The binder covered a surface of a thioredoxin family protein from Actinomycetota where helices, strands and loops brought aromatic side chains together with charged ones. It was an antibody Fv, numbered here sequentially along each chain.

Target sequence: MSQTVITVFSRHGCHLCDVAVETLESMKVELDYSIDIKYIDGDAELENLYGEQVPVTQIDGEHHDFWRVDPERFRACLERHRQRQ

Starting design: VH: EVQLVESGGGLVQPGGSLKLSCAASGFDFRYRFMNWVRQAPGKGLEWVARILSKVFNYDTYYADSVKDRFTISRDDSKNTAYLQMNNLKTEDTAVYYCARLSSASTPALSYWGQGTLVTVSS VL: QTVVTQEPSLTVSPGGTVTLTCGSSTGAITDEHILNWVQQKPGQAPRGLIGSTKYKASGTPARFSGSLLGGKAALTLSGVQPEDEAEYYCLLMQVSPDVFGGGTKLTVL

Folding the sequences together gives this model.
């Protein structure tokens, strides 16, 4: 059974991205997931897709949120995701 | 050059309907969130609606004042966003702008159209 | 319902310095919030000046700067020019809703 992976599309120097990662780190042990940060800097396709929306978060590759991570909403979405597995 | 051009405004009676269009050019419309913002005569700006890009499932969001009466949509093949306005009220009288508002970590790039006037009057 | 509050009007002399503020009814505005500034000159469409509190949009003059100040967002104009006479809106962006402030009318005399 593989651990849930939270993907964060991010940009270097993105303060909102840093806040979102800090929020996810604060719940990581309790909720038992890993964080995979994907930087979009210099990747034209990713910058086109996400450049105005970073941070963009996904739960096991499924879209979660953009611009921020709300802890209560994230917990609820993660629970629903795990119940569907 | 980024351009947003609104059309479809006009005079309508209370309870009537209008559909606004926002034609976009100069950027890849497919990957951008699109917004409608309105400004009543002599008043400030009020956000109306947002439609997300395809990668975010075209999800839609509305101000409470227009929820269930207005529908935002888009046609990526025509580079056009739409605002279907039903059951119009006199308080919906405004210039309607389409806008591409950015937020995220990058410097904000906000592109606005010239606006189209909607007048709701008996 | 979130209410975003700005000074209704401010006056500044050409060459002077003025600071516009933007507060939220839900509490302090912090670096976790997405706060934009929008300029609207008389008879014109709005244009974006500053996003995410401090990042200038392309074409925003150097005399404009954005910051956080005492739990509010702030837009500071240093060396104000006559063409800066406009209405300035702050915008608190969220997934939904976006909330504009009431606007500050800046008069340059």
């Amino acid at each position: 059974m593989s651990q849930t992976v939270i993907t964060v599309f991010s940009r270097h120097g993105c303060h909102l991205c840093d806040v979102a990662v800090e929020t996810l780190e604060s719940m990581k042990v309790e909720l038992d997931y890993s964080i995979d940060i994907k930087y979009i800097d210099g990747d034209a396709e990713l910058e086109n897709l996400y450049g105005e929306q970073v941070p963009v978060t996904q739960i096991d590759g499924e879209h979660h949120d953009f611009w921020r991570v709300d802890p209560e909403r994230f917990r609820a979405c993660l629970e629903r995701h795990r119940q569907r597995q | 050059e980024v351009q947003l051009v609104e059309s479809g405004g006009g005079l309508v009676q209370p309870g009537g309907s209008l559909k606004l269009s926002c034609a976009a050019s100069g950027f890849d419309f497919r990957y951008r969130f699109m917004n409608w913002v309105r400004q009543a005569p002599g008043k400030g700006l009020e956000w109306v609606a947002r439609i997300l890009s395809k990668v975010f499932n075209y999800d839609t969001y509305y101000a409470d004042s227009v929820k269930d009466r207005f529908t935002i949509s888009r046609d990526d093949s025509k580079n056009t966003a739409y605002l279907q306005m039903n059951n119009l009220k006199t308080e919906d009288t405004a210039v309607y702008y389409c806008a591409r508002l950015s937020s995220a970590s990058t410097p904000a790039l906000s592109y606005w159209g010239q606006g189209t006037l909607v007048t709701v009057s008996s | 319902q979130t209410v975003v509050t700005q000074e209704p009007s401010l006056t500044v002399s050409p060459g002077g310095t003025v600071t516009l503020t933007c507060g939220s009814s839900t509490g302090a505005i912090t670096d976790e919030h997405i706060l934009n500034w929008v300029q609207q000159k008389p008879g014109q469409a709005p244009r974006g000046l500053i996003g995410s509190t401090k990042y200038k949009a392309s074409g925003t003059p150097a005399r404009f700067s954005g910051s956080l100040l005492g739990g509010k967002a702030a837009l500071t104009l240093s060396g104000v020019q006559p063409e800066d006479e406009a209405e300035y809106y702050c915008l608190l962006m969220q997934v939904s809703p976006d909330v504009f402030g009431g606007g500050t009318k800046l008069t340059v005399l």

The heavy chain lay mainly over target Asn48, Leu49, Tyr50, Glu52, Gln53, Val56 and His63. The light chain reached target His15, Leu16 and Val19, and both chains met target Phe66 and Trp67. All structures and binding effects below, however plausible, were computed rather than measured.

## Round 1

Heavy Tyr31Asp, Arg32Asn and Arg50Ile went in together. Heavy Tyr31 had rested against target Asn48 and Leu49. Heavy Arg32 had formed a salt bridge with target Glu52 and a hydrogen bond to the target Asn48 backbone, while heavy Arg50 had no lasting contact.

The prediction, in summary: a large setback. No reliable binding position emerged. Losing both aromatic packing and a charge pair was a plausible cause.

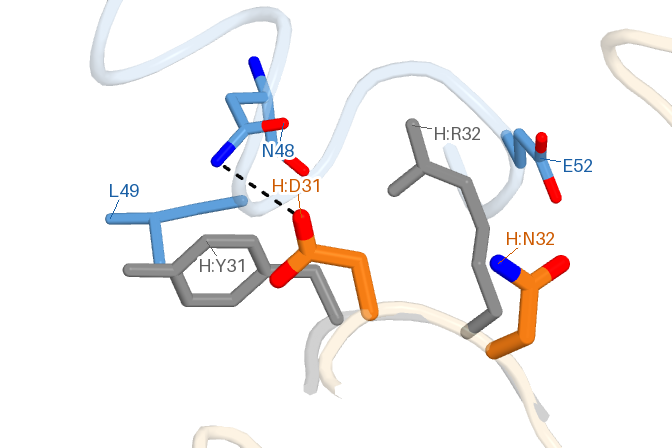
Heavy Tyr31Asp and Arg32Asn near target Asn48, Leu49 and Glu52, with old side chains gray, new ones orange and target residues blue. Throughout, dashed lines are the polar contacts of just the one model drawn; the discussion ignores those that don't recur across predictions.

## Round 2

Heavy Ser103Asn came with light Ile34Tyr and Tyr55Gln. Heavy Ser103 had touched target Trp67, light Ile34 had touched target Leu16 and Trp67, and light Tyr55 had no consistent partner.

In the model, this variant looked like a worse binder than the running best. The new asparagine hydrogen-bonded to target Trp67 and the new tyrosine to its backbone, with packing retained, so the contacts did not explain the loss.

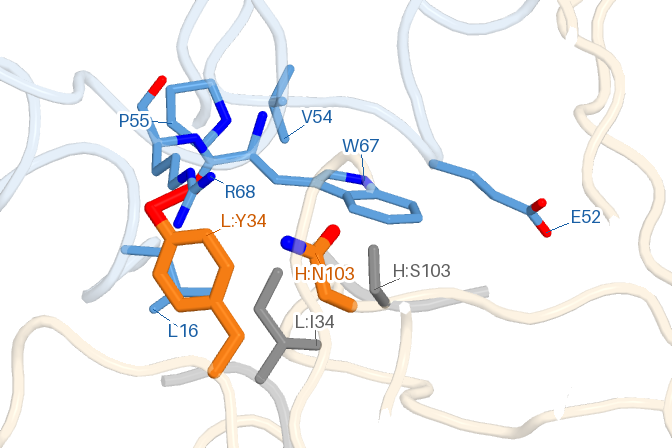
Light Ile34Tyr and heavy Ser103Asn near target Leu16, Glu52 and Trp67.

## Round 3

Heavy Phe56Gln joined light Glu32Ile and Ile34Tyr. Heavy Phe56 had nestled among target Tyr50, Gln53, Val56, His63 and Phe66. Light Glu32 had met target Val19, and light Ile34 target Leu16 and Trp67.

Introducing these mutations sharply lowered predicted affinity. The complex could not be modelled with confidence. Removing the phenyl ring was a likely contributor, though not isolated here.

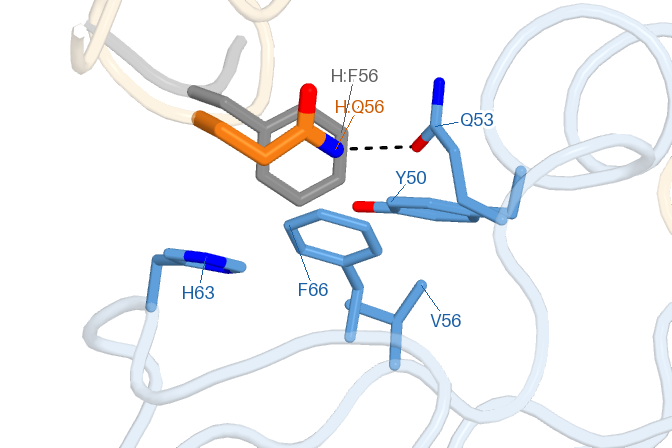
Heavy Phe56Gln with target Tyr50, Gln53, Val56, His63 and Phe66.

## Round 4

Heavy Phe56Asn alone replaced the ring in that largely aromatic target pocket.

As for binding, the mutation was predicted to hurt it. The asparagine hydrogen-bonded to target Gln53, and light Tyr55 picked up target His15. A small amide apparently could not replace the ring's broad packing.

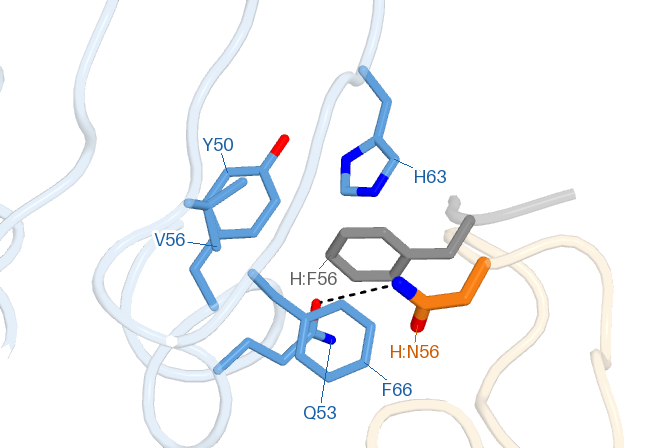
Heavy Phe56Asn with target Tyr50, Gln53 and Phe66.

## Round 5

Heavy Arg32Leu and Phe56Leu changed the partner of target Asn48 and Glu52 together with the pocket's ring.

With both leucines, computed binding came out far weaker than for the running best, still the starting design. No dependable arrangement was found. Hydrophobic character alone seemed insufficient, although the two effects could not be separated.

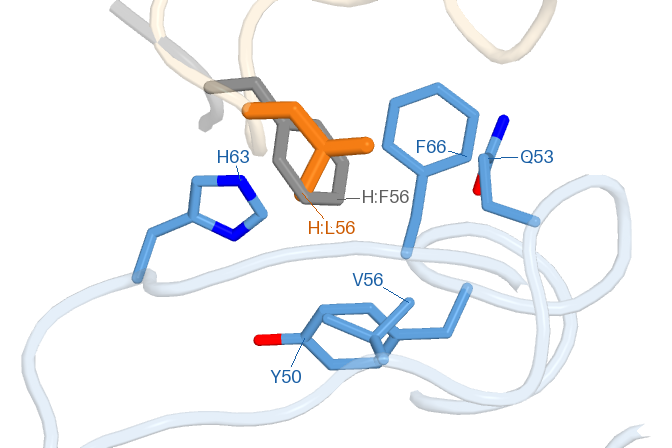
Heavy Phe56Leu with target Tyr50, Val56 and Phe66.

## Round 6

Light Val95Pro altered a CDR-L3 residue that had leaned on target Phe66.

Summary for this mutation: a predicted improvement, carried forward as the running best. Proline kept target Phe66 and also reached target Arg68. Its compact ring may have fitted the surface better while stiffening the loop.

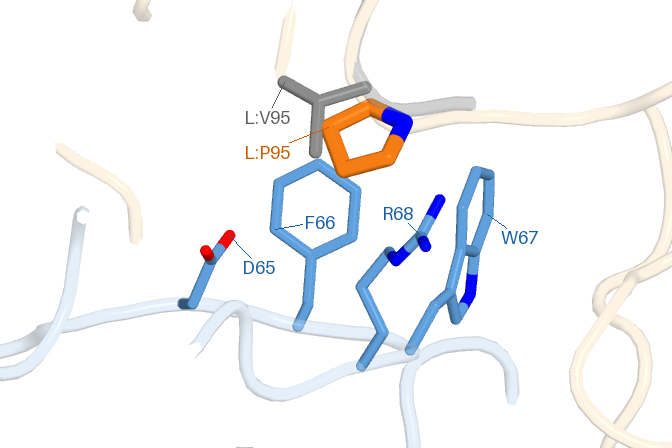
Light Val95Pro beside target Phe66, Trp67 and Arg68.

## Round 7

Heavy Pro107Lys and light Ser96Arg placed positive charges in CDR-H3 and CDR-L3, at positions lacking stable target contacts.

The variant looked like a worse binder than the running best in the prediction. The lysine met target Leu16 and Trp67 and hydrogen-bonded to the target Val54 backbone. The arginine paired with target Asp65 and touched target Phe66. Other contacts appeared too, but heavy Arg32 lost its bond to target Asn48. Placing lysine's charge among nonpolar groups may have outweighed the gains.

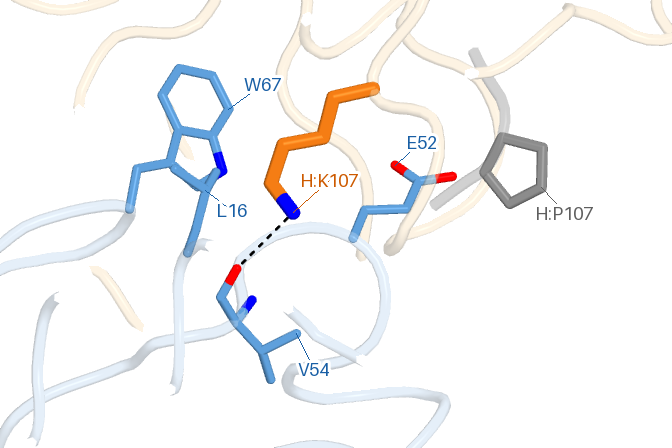
Heavy Pro107Lys near target Leu16, Val54 and Trp67, with the old binder laid onto the new pose.

## Round 8

Heavy Arg50Tyr replaced a CDR-H2 residue that, in the running best, lay against target Trp67.

Introducing it greatly lowered modelled affinity. The tyrosine only grazed target Phe66. Arginine can interact favorably with tryptophan's ring, and the rigid replacement may also have fitted poorly among neighboring binder residues.

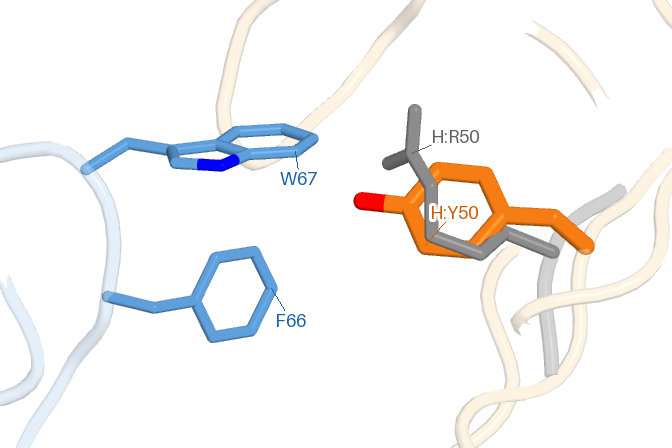
Heavy Arg50Tyr near target Phe66 and Trp67.

## Round 9

Heavy Arg32Lys came with light Glu32Asp and Gln94Ala. The arginine had bonded to target Asn48 and Glu52, the glutamate had touched target Val19, and the glutamine had brushed target Trp67.

As for predicted binding, it hardly changed, and the mutations were not kept. The lysine touched target Glu52 without either former bond, and the light contacts persisted. Those bonds were perhaps dispensable, unless the light mutations compensated.

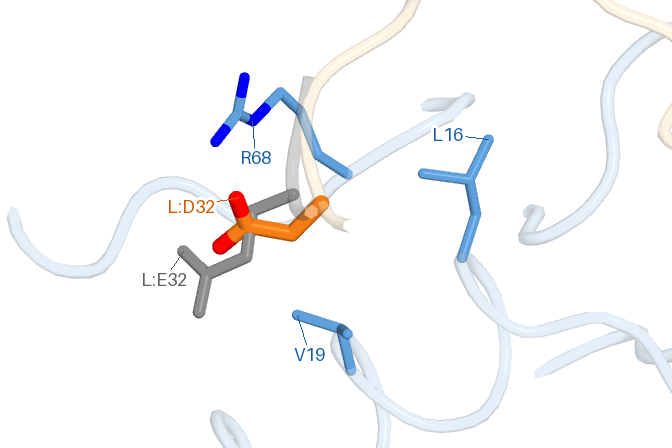
Light Glu32Asp near target Leu16, Val19 and Arg68.

## Round 10

Light Glu32Asp, Ser96Arg and Pro97Ser were combined. Of the old residues, only the glutamate had a regular partner, target Val19.

With these, computed binding came out far stronger than for the running best, and all three were carried forward. The aspartate kept target Val19 and formed a salt bridge with target Arg68. The arginine paired with target Asp65, despite lying against the like-charged target Arg73. The serine found no partner, while heavy Val55 gained target Leu49.

Complementary charges probably helped. However, both charged substitutions had appeared in earlier combinations without a gain, so no single mutation could take credit.

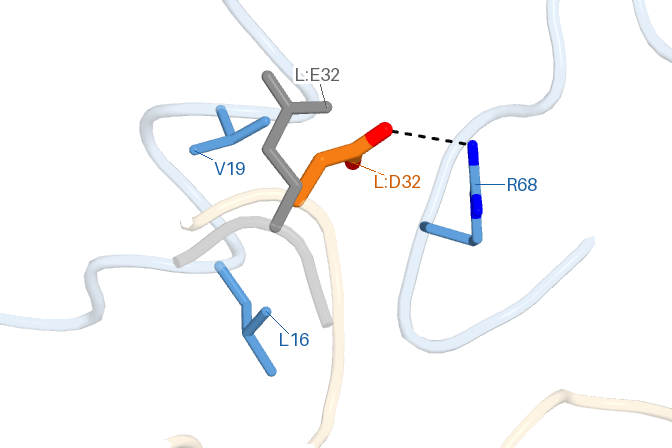
Light Glu32Asp with target Leu16, Val19 and Arg68.

## Round 11

Heavy Leu52Glu and Ala104Lys followed. The leucine had touched target Phe66. The alanine had contacted target Glu52, Gln53 and Val54, with its backbone hydrogen-bonded to target Arg11.

Summary for the pair: a predicted improvement, and both joined the running best. The glutamate retained target Phe66, while the lysine lost alanine's contacts and sat near the positive target Arg11. Light Asp32 traded target Val19 for a backbone hydrogen bond to target Arg68, and heavy Arg50 left target Trp67. These contacts did not readily explain the gain.

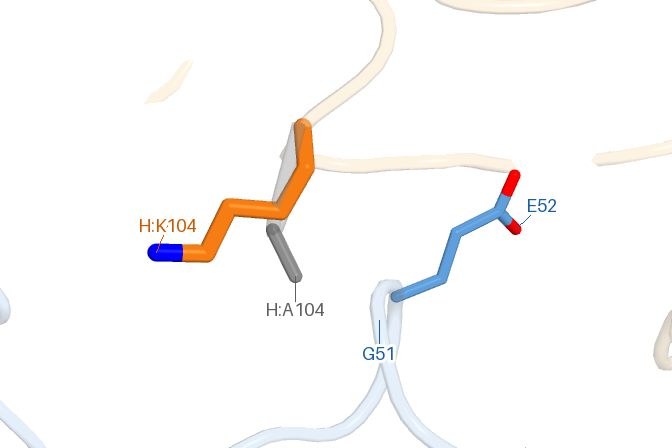
Heavy Ala104Lys near target Gly51 and Glu52, with the old binder laid onto the new pose.

## Round 12

Heavy Phe56Arg and Ser103Pro came with light Asp31Ala. The phenylalanine had occupied its pocket, the serine had skimmed target Glu52 and Trp67, and the aspartate had hydrogen-bonded to target His15.

The modelled variant looked like a much worse binder than the running best. Within the pocket, arginine kept only target His63 and Phe66. Proline settled against target Glu52 and Trp67, and alanine touched target His15 without bonding. Light Asp32 reversed its earlier trade. Poorer pocket filling probably contributed.

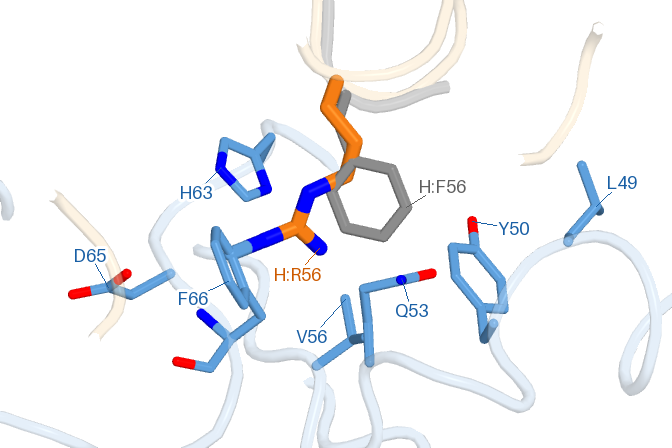
Heavy Phe56Arg with target Tyr50, His63 and Phe66.

## Round 13

Heavy Ser103Gly and light His33Asp changed marginal contacts, the serine's with target Glu52 and Trp67 and the histidine's with target Arg68.

Introducing them kept predicted affinity about level, and neither was retained. The backbones of heavy Gly103 and Lys104 bonded to target Glu52, and the aspartate formed a salt bridge with target Arg68. Light-chain packing was lost at target His15, Leu16 and Arg68, possibly cancelling the gains.

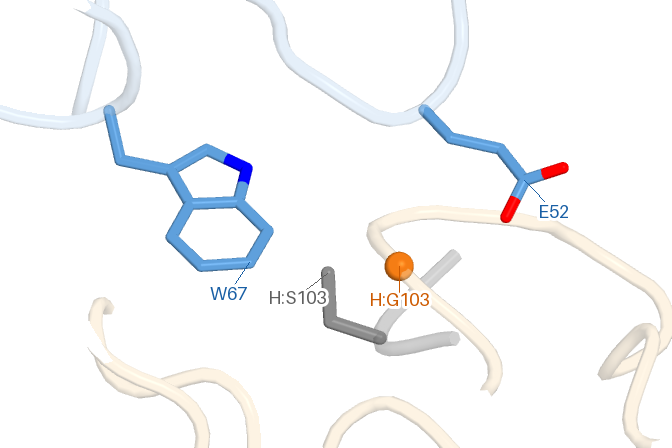
Heavy Ser103Gly near target Glu52 and Trp67.

## Round 14

Heavy Tyr31Leu and Phe33Val accompanied light Asp31Asn. The tyrosine had covered target Asn48 and Leu49, the phenylalanine target Gln53 and Phe66, and the aspartate target His15.

Turning to binding, this set was predicted to hurt it badly. The binder's placement became uncertain, plausibly because smaller side chains could not replace two CDR-H1 rings.

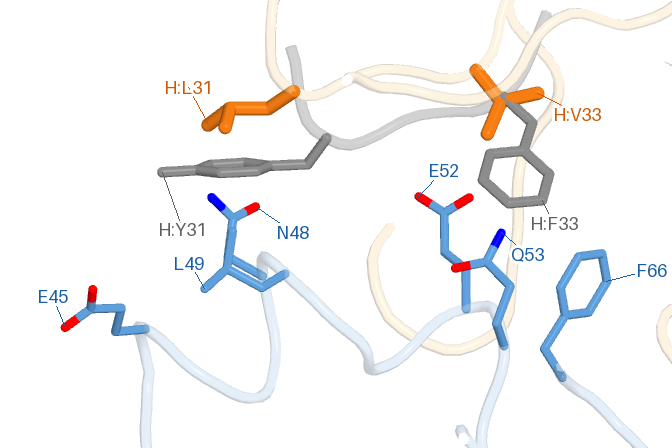
Heavy Tyr31Leu and Phe33Val near target Asn48, Leu49, Gln53 and Phe66.

## Round 15

Heavy Phe56Arg, now alone, replaced the ring lying among target Tyr50, Phe66 and their neighbors.

With it, predicted binding came out far weaker than for the running best. No trustworthy complex resulted. A flexible, charged side chain apparently suited this pocket poorly, which could also account for round 12.

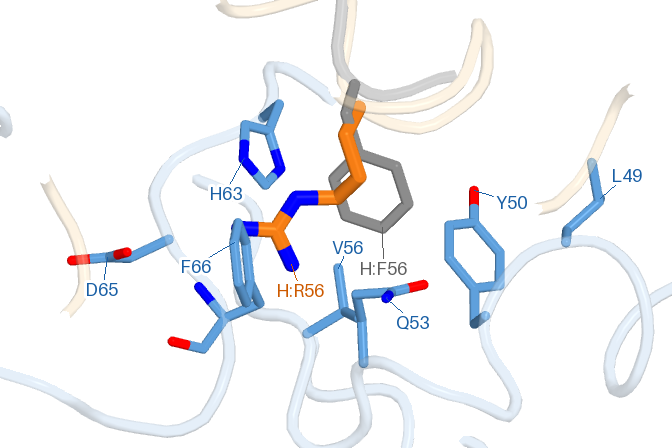
Heavy Phe56Arg near target Tyr50, His63 and Phe66, with the variant laid onto the earlier design's pose.

## Round 16

Light Asp31Thr replaced a residue that had both rested against and hydrogen-bonded to target His15.

Summary for this mutation: a neutral change in the prediction, not carried forward. Threonine preserved the hydrogen bond, suggesting that a negative charge was unnecessary here.

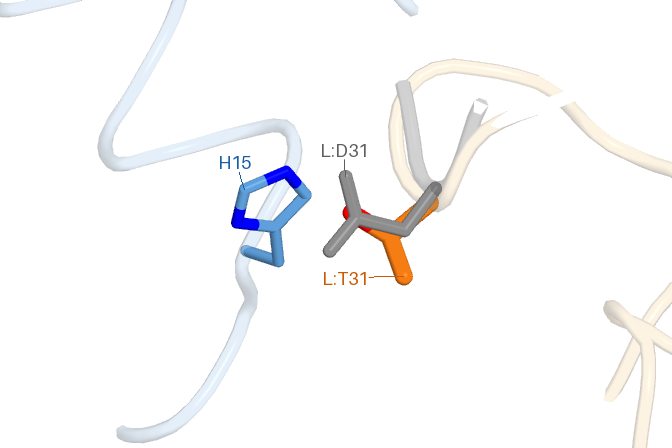
Light Asp31Thr beside target His15.

## Final design and target preferences

The overall best came from round 11 and was predicted to bind far better than the start. It carried heavy Leu52Glu and Ala104Lys with light Glu32Asp, Val95Pro, Ser96Arg and Pro97Ser.

Final design: VH: EVQLVESGGGLVQPGGSLKLSCAASGFDFRYRFMNWVRQAPGKGLEWVARIESKVFNYDTYYADSVKDRFTISRDDSKNTAYLQMNNLKTEDTAVYYCARLSSKSTPALSYWGQGTLVTVSS VL: QTVVTQEPSLTVSPGGTVTLTCGSSTGAITDDHILNWVQQKPGQAPRGLIGSTKYKASGTPARFSGSLLGGKAALTLSGVQPEDEAEYYCLLMQPRSDVFGGGTKLTVL

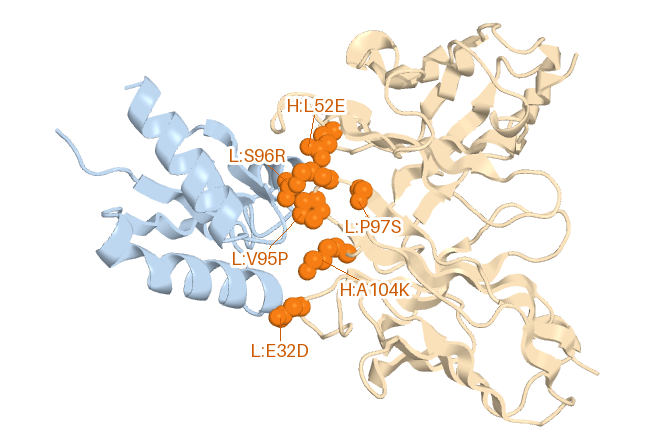
The whole final complex, with the target pale blue, the binder pale orange and side chains that differ from the start as orange spheres.

The predictions favored an aromatic anchor, heavy Phe56, in the pocket of target Tyr50, Gln53, Val56, His63 and Phe66. Combined mutations also supported keeping the rings of heavy Tyr31 and Phe33, and a positive side chain at heavy position 32, which faced target Glu52 alongside heavy Arg100.

On the light chain, they favored compact Pro95 against target Phe66, Trp67 and Arg68. Light Asp32 near target His15 and Arg68, and light Arg96 opposite target Asp65, were favored as a set with light Ser97. Light position 31 accepted either aspartate or threonine as a hydrogen-bond partner for target His15.

The predictions argued against polar or charged replacements for heavy Phe56 and against tyrosine in place of heavy Arg50. Less certainly, they disfavored lysine at heavy position 107 and tyrosine in place of light Ile34. Extra hydrogen bonds and salt bridges did not reliably improve predicted binding, and every favored design kept the aromatic anchors in place.